Mutations at the interface of a minibinder with 2-C-methyl-D-erythritol 2,4-cyclodiphosphate synthase

A tryptophan on a β-strand was the landmark of this site on 2-C-methyl-D-erythritol 2,4-cyclodiphosphate synthase from Kosmotoga sp. Around it, neighbouring strands presented aromatic, aliphatic and polar side chains to a 63-residue binder with two helices. All structures and changes in binding described here came from computation, not experiment.

Target sequence: MILDEELYRIGFGWDVHRIEKQKGNLYVGGIKVSDDYRAIAHSDGDALIHSLIDAMFGALSEGNIGIIFPSDEKNRGRRSTELLEEAIDVLKKSSFRVVNIDSTVIIKEVNLGDQINEMVILLSDTFGINKRKISIKPKSGNGIYERVLMAYSTLLLERRG

Starting binder: GEKRRRALRLIRRAFYDLQDAFEDAVDYAYENGLDVVEVAEREAREFARRMRRVLRRVERELA

The binder's first helix stretched from the target's Tyr8 and Glu158 to a loop bearing Ile144 and Tyr145. Its second helix followed the target strand carrying Ile10, Phe12 and Trp14. Each trial mutated the incumbent, the best binder up to that point, and was compared with it.

Trial 1. Changing leucine 18 to valine and glutamine 19 to methionine, both in the first helix, was predicted to boost binding. Gln19 had rested against the target's Tyr152, whereas Met19 lay against its Phe12. Position 18 made no lasting contact with either side chain. A flexible, nonpolar methionine plausibly suited these aromatic surroundings, although the mutations were not tested separately. Both entered the incumbent.

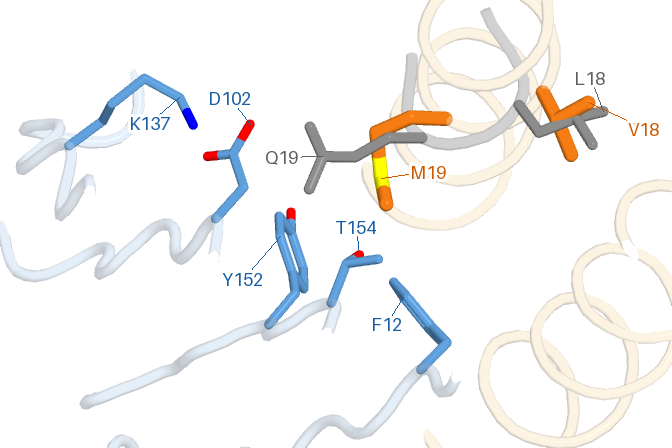
Glutamine 19 to methionine and leucine 18 to valine near target Phe12 and Tyr152, with old side chains gray, new ones orange and target residues blue. Throughout, dashed lines are the polar contacts of just the one model drawn; a bond that most other predictions lack is treated as absent in the text.

Trial 2. With phenylalanine 15 to glutamine, in the first helix, predicted binding was improved. The ring had leaned on the target's Thr154; the glutamine met its Ile10 and formed a hydrogen bond with its Asn100. An amide can donate and accept hydrogen bonds, which probably suited this partly polar patch. Gln15 was retained.

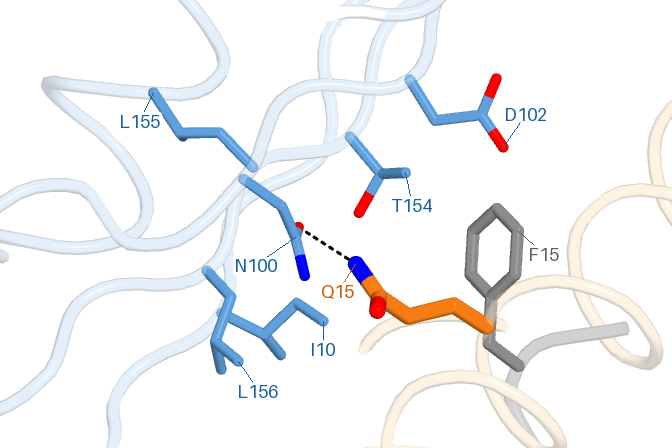
Phenylalanine 15 to glutamine beside target Ile10, Asn100 and Thr154.

Trial 3. Tyrosine 30 to phenylalanine in the first helix, together with methionine 51 to leucine in the second, greatly improved predicted binding. Without the hydroxyl, the ring at 30 stayed against the target's Tyr145 but exchanged Ile144 for Val148. Leu51 covered the target's Ile10, as methionine had. Elsewhere, binder Val18 reached target Phe12, and binder Met19 added target Ser103 and Ser153. Better nonpolar packing may explain the gain, but neither mutation could be credited alone. Both were carried forward.

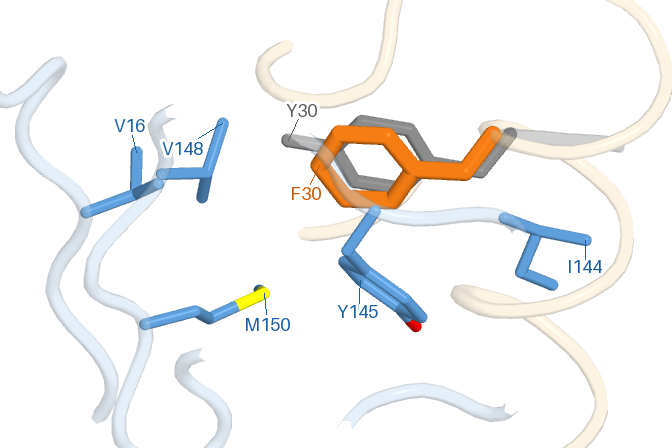
Tyrosine 30 to phenylalanine among target Ile144, Tyr145 and Val148.

Trial 4. Isoleucine 11 to tryptophan, in the first helix, was predicted to diminish binding sharply. Isoleucine had fitted against the target's Tyr8 and Leu156. The indole kept Leu156, reached Ile10 and Leu155 and hydrogen-bonded to Asn100, but left Tyr8. Binder Leu8 also lost target Tyr8, and binder Gln15 lost target Ile10. The bulky ring apparently disturbed its neighbours at a cost its new contacts could not repay. Ile11 stayed.

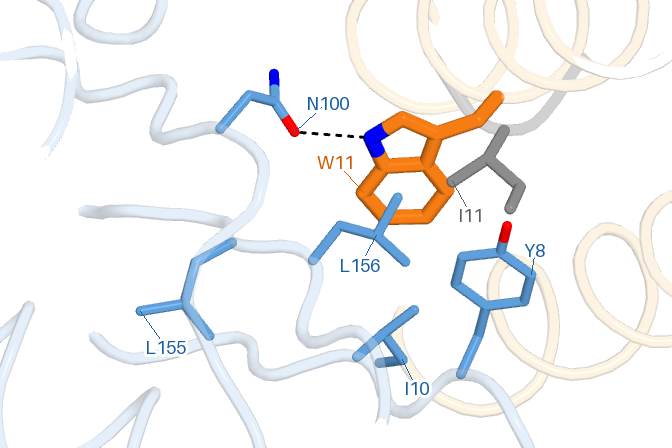
Isoleucine 11 to tryptophan near target Tyr8, Ile10, Asn100 and Leu156.

Trial 5. Predicted binding was much reduced by alanine 7 to isoleucine with glutamine 15 to histidine, both in the first helix. Ile7 made fuller contact with the target's Tyr8. His15 lay against target Asp102 and hydrogen-bonded to Thr154, giving up the glutamine's hold on Ile10 and Asn100. The rigid ring may have fitted poorly, though the larger residue at 7 could also have been responsible. Neither was kept.

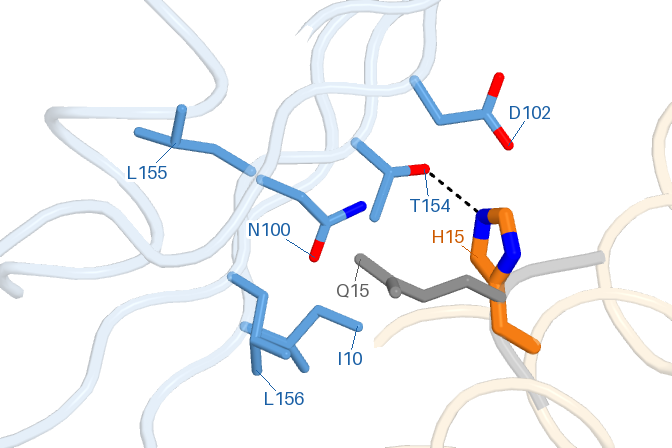
Glutamine 15 to histidine near target Asn100, Asp102 and Thr154.

Trial 6. Aspartate 27 to glutamate, in the first helix, left predicted binding essentially unchanged. The longer acid kept contact with the target's Ile144 and a backbone hydrogen bond with Tyr145, but lost aspartate's other interactions with that tyrosine. Those appeared dispensable, or were offset as binder Phe30 met Ile144. The incumbent stood.

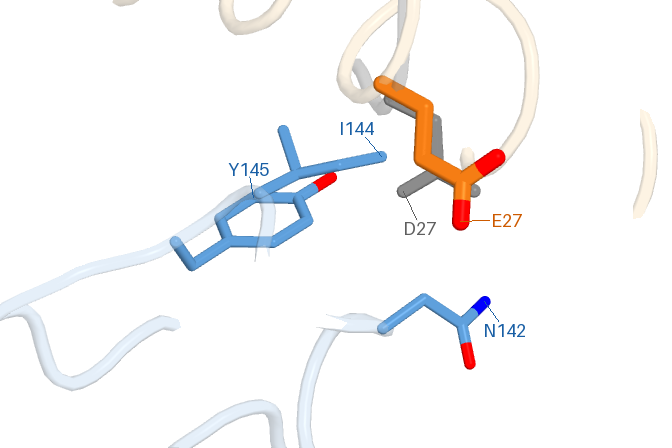
Aspartate 27 to glutamate beside target Ile144 and Tyr145.

Trial 7. Valine 37 to lysine, in the second helix, made little difference to predicted binding. Lysine preserved the contact with the target's Trp14 and extended to Val16. Its methylene groups could presumably replace valine's nonpolar surface while the charge remained in water. Val37 was kept.

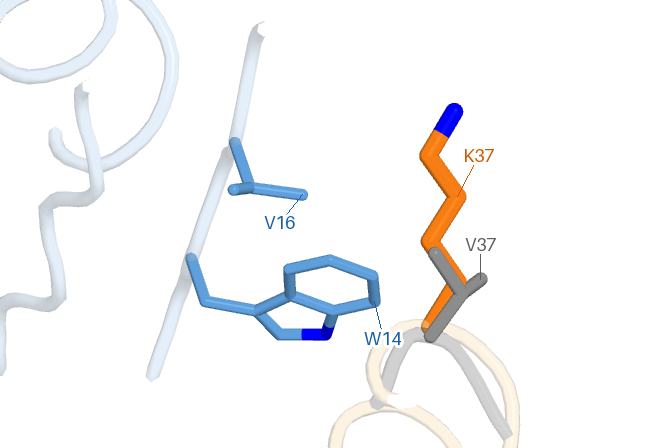
Valine 37 to lysine against target Trp14 and Val16.

Trial 8. Combining isoleucine 11 to tyrosine in the first helix with glutamate 41 to tryptophan in the second was predicted to diminish binding greatly. Trp41 settled against the target's Trp14, which glutamate had only grazed. Tyr11 traded target Tyr8 for Ile10, and binder Gln15 again lost its contact with Ile10. The resemblance to trial 4 suggested crowding at position 11, without clearing Trp41. Both were discarded.

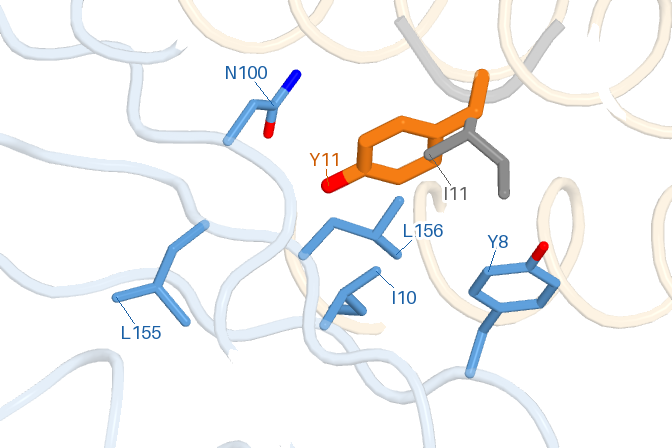
Isoleucine 11 to tyrosine near target Tyr8, Ile10 and Leu156.

Trial 9. After valine 37 to leucine and leucine 55 to phenylalanine, both in the second helix, predicted binding fell steeply. Leu37 still touched the target's Trp14. Phe55 kept target Tyr8 but shifted from Arg9 and Ile10 toward Glu6. Binder Glu59 lost its hydrogen bonds to the backbone of target Leu7 and Tyr8 and lay near the like-charged Glu6. The ring at 55 was the likelier cause, perhaps by displacing this end of the helix. The pair was dropped.

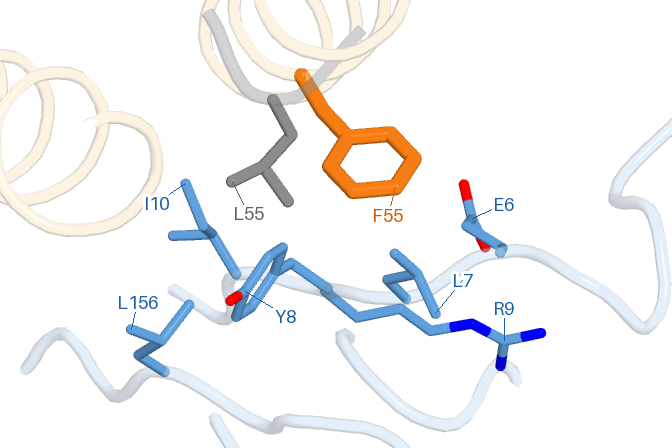
Leucine 55 to phenylalanine alongside target Glu6, Tyr8, Arg9 and Ile10.

Trial 10. Glutamate 41 to arginine, in the second helix, had no clear effect on predicted binding. Either side chain merely brushed the target's Trp14, so the reversed charge seemed to have little to act on. Glu41 remained.

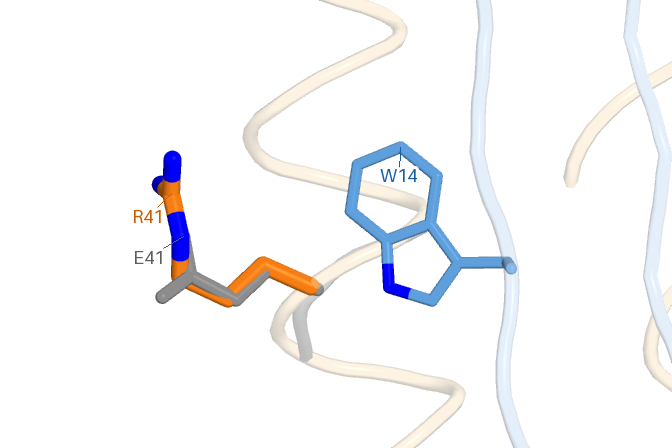
Glutamate 41 to arginine near target Trp14.

Trial 11. Glutamate 41 to lysine with arginine 52 to threonine, both in the second helix, left predicted binding about level. Lys41 stayed at the fringe of the target's Trp14. Arg52 had skimmed target Ile10 and Gly58, and threonine skimmed only Ile10. Both positions appeared peripheral, and neither mutation was adopted.

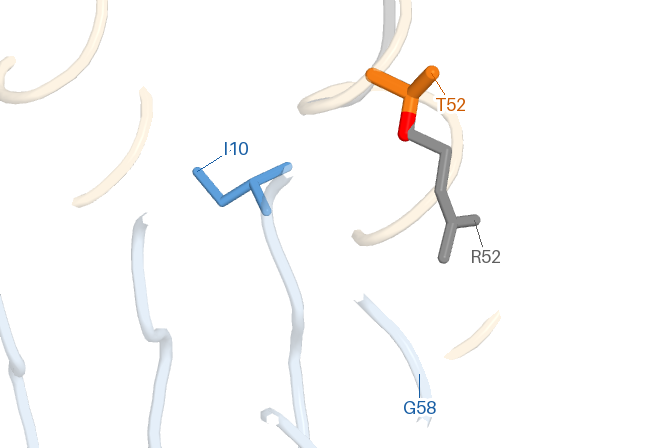
Arginine 52 to threonine near target Ile10 and Gly58.

Trial 12. For arginine 12 to tyrosine, in the first helix, predicted binding was virtually unchanged. The ring rested on the target's Asn100, which arginine had scarcely reached. Covering a polar amide without hydrogen-bonding to it may have offered little, and Arg12 stayed.

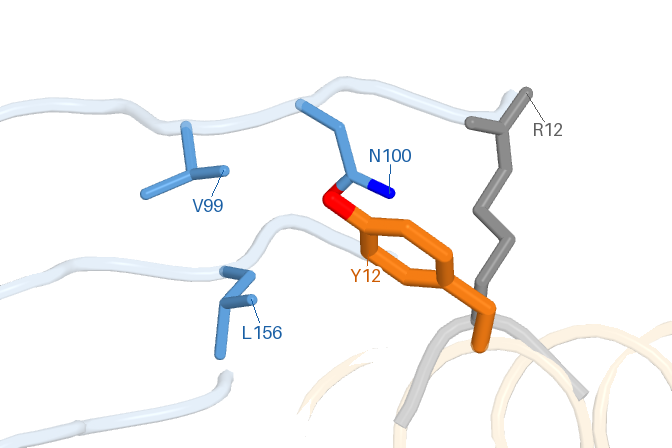
Arginine 12 to tyrosine beside target Asn100.

Trial 13. Arginine 4 to glutamine, near the start of the first helix, scarcely altered predicted binding. Arginine had formed a salt bridge with the target's Glu158 while lying close to its positive Arg97. Glutamine hydrogen-bonded to target Tyr8 instead. The lost attraction may have been balanced by this bond and the relief of repulsion. The incumbent kept Arg4.

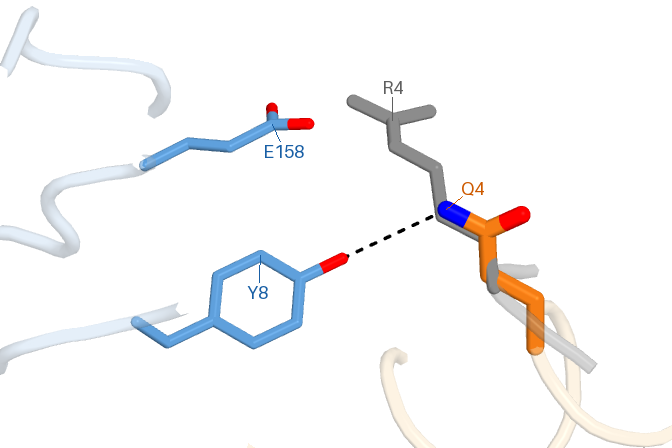
Arginine 4 to glutamine near target Tyr8 and Glu158.

Trial 14. Isoleucine 11 to leucine in the first helix and leucine 55 to isoleucine in the second left predicted binding much as it was. Leu11 held the target's Tyr8 and Leu156 and added Ile10, while Ile55 preserved the contacts with target Tyr8, Arg9 and Ile10. Aliphatic size seemed to matter more than the position of the branch. Neither was carried forward.

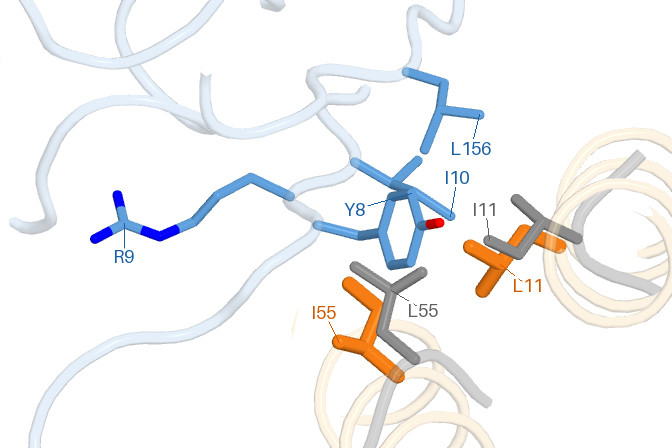
Leucine 55 to isoleucine and isoleucine 11 to leucine around target Tyr8, Ile10 and Leu156.

Trial 15. Methionine 19 to leucine with phenylalanine 30 to leucine, both in the first helix, was predicted to diminish binding. Leu19 retained the target's Asp102, Tyr152, Ser153 and Thr154 but missed Ser103. Leu30 moved from target Val148 to Ile144, and binder Asp27 lost its backbone hydrogen bond with target Tyr145. Shorter reach at either position could account for the loss. Met19 and Phe30 remained.

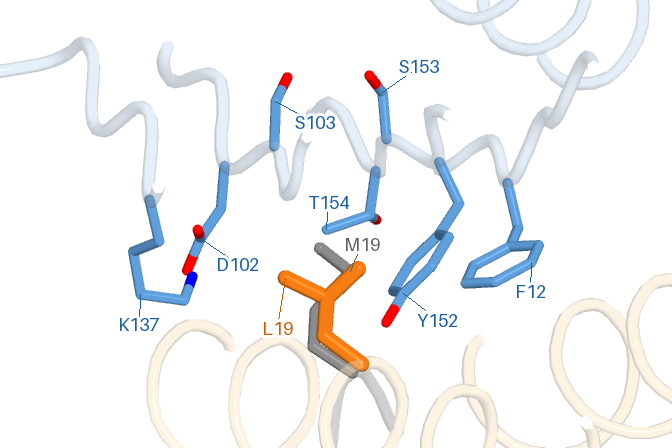
Methionine 19 to leucine among target Asp102, Ser103, Tyr152 and Thr154.

Trial 16. Predicted binding held steady with tyrosine 16 to glutamine, in the first helix. Tyr16 had hydrogen-bonded to the target's Asp102 in the starting design, but in the incumbent it hardly touched that residue, and glutamine came no nearer to a firm contact. Little seemed to depend on this position, and Tyr16 was kept.

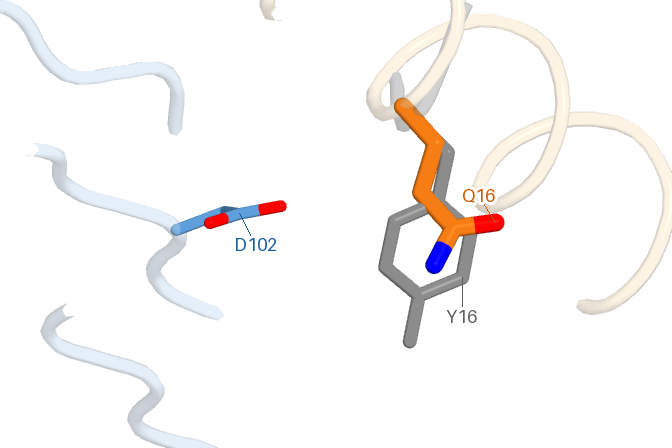
Tyrosine 16 to glutamine near target Asp102.

Trial 17. Tyrosine 16 to serine and phenylalanine 22 to alanine, both in the first helix, together left predicted binding about the same. Ser16 had no persistent partner. Ala22 still met the target's Trp14 and Tyr152 but lost Phe12 and Met150. Binder Val26 gained target Trp14, perhaps compensating, yet the contacts did not fully explain why so large a ring could be spared. The incumbent stood.

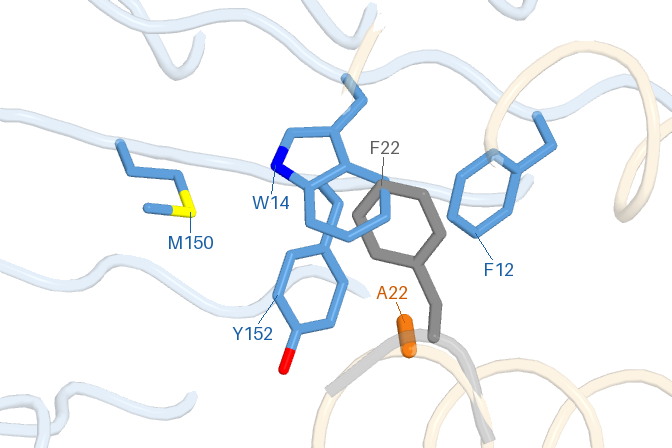
Phenylalanine 22 to alanine among target Phe12, Trp14, Met150 and Tyr152.

Trial 18. With leucine 51 to methionine and glutamate 59 to aspartate, both in the second helix, predicted binding was reduced. The restored methionine still lay on the target's Ile10. Asp59, one methylene shorter, lost the hydrogen bonds to the backbone of target Leu7 and Tyr8, and binder Gln15 switched its hydrogen bond from target Asn100 to Thr154. Insufficient reach at 59 was a plausible cause, although Met51 may have contributed. Both were rejected.

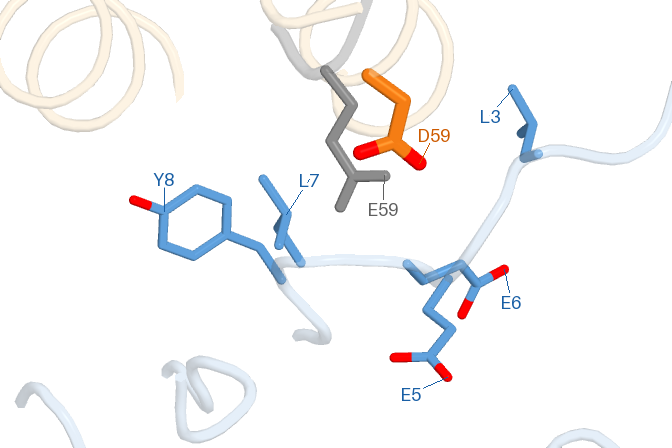
Glutamate 59 to aspartate beside target Glu6, Leu7 and Tyr8.

The best design overall was the incumbent from trial 3, with Gln15, Val18, Met19, Phe30 and Leu51. Its predicted binding was greatly improved over the start, and its interface was modelled with confidence.

Final binder: GEKRRRALRLIRRAQYDVMDAFEDAVDYAFENGLDVVEVAEREAREFARRLRRVLRRVERELA

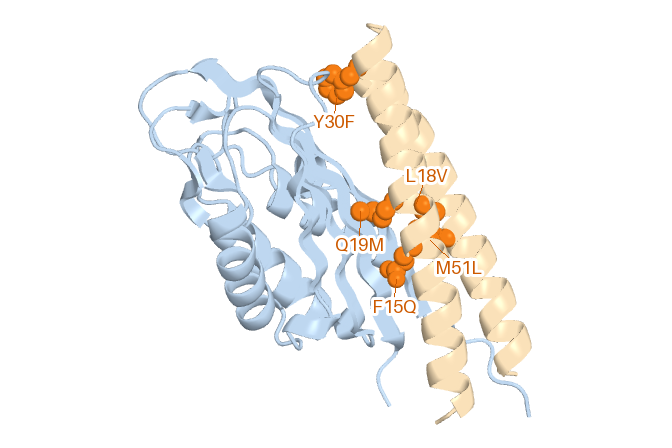
The final complex, with the target pale blue, the binder pale orange and side chains that differ from the start as orange spheres.

The predictions favored leucine or isoleucine at binder positions 11 and 55, near the target's Tyr8 and Ile10, and a glutamine at 15 that could bond to target Asn100. They also favored, though only in paired mutations, methionine at 19 over the target's sheet, phenylalanine at 30 against its Tyr145 and Val148, leucine at 51 on its Ile10, and a glutamate at 59 long enough to reach its backbone. Binder positions 4, 12, 16, 27, 37, 41 and 52 tolerated substitutions, as did 22 despite its aromatic surroundings. Rings at 11 were the clearest thing to avoid, with rings at 15 and 55 also suspect: in these models, the target preferred side chains that fitted without dislodging their neighbours.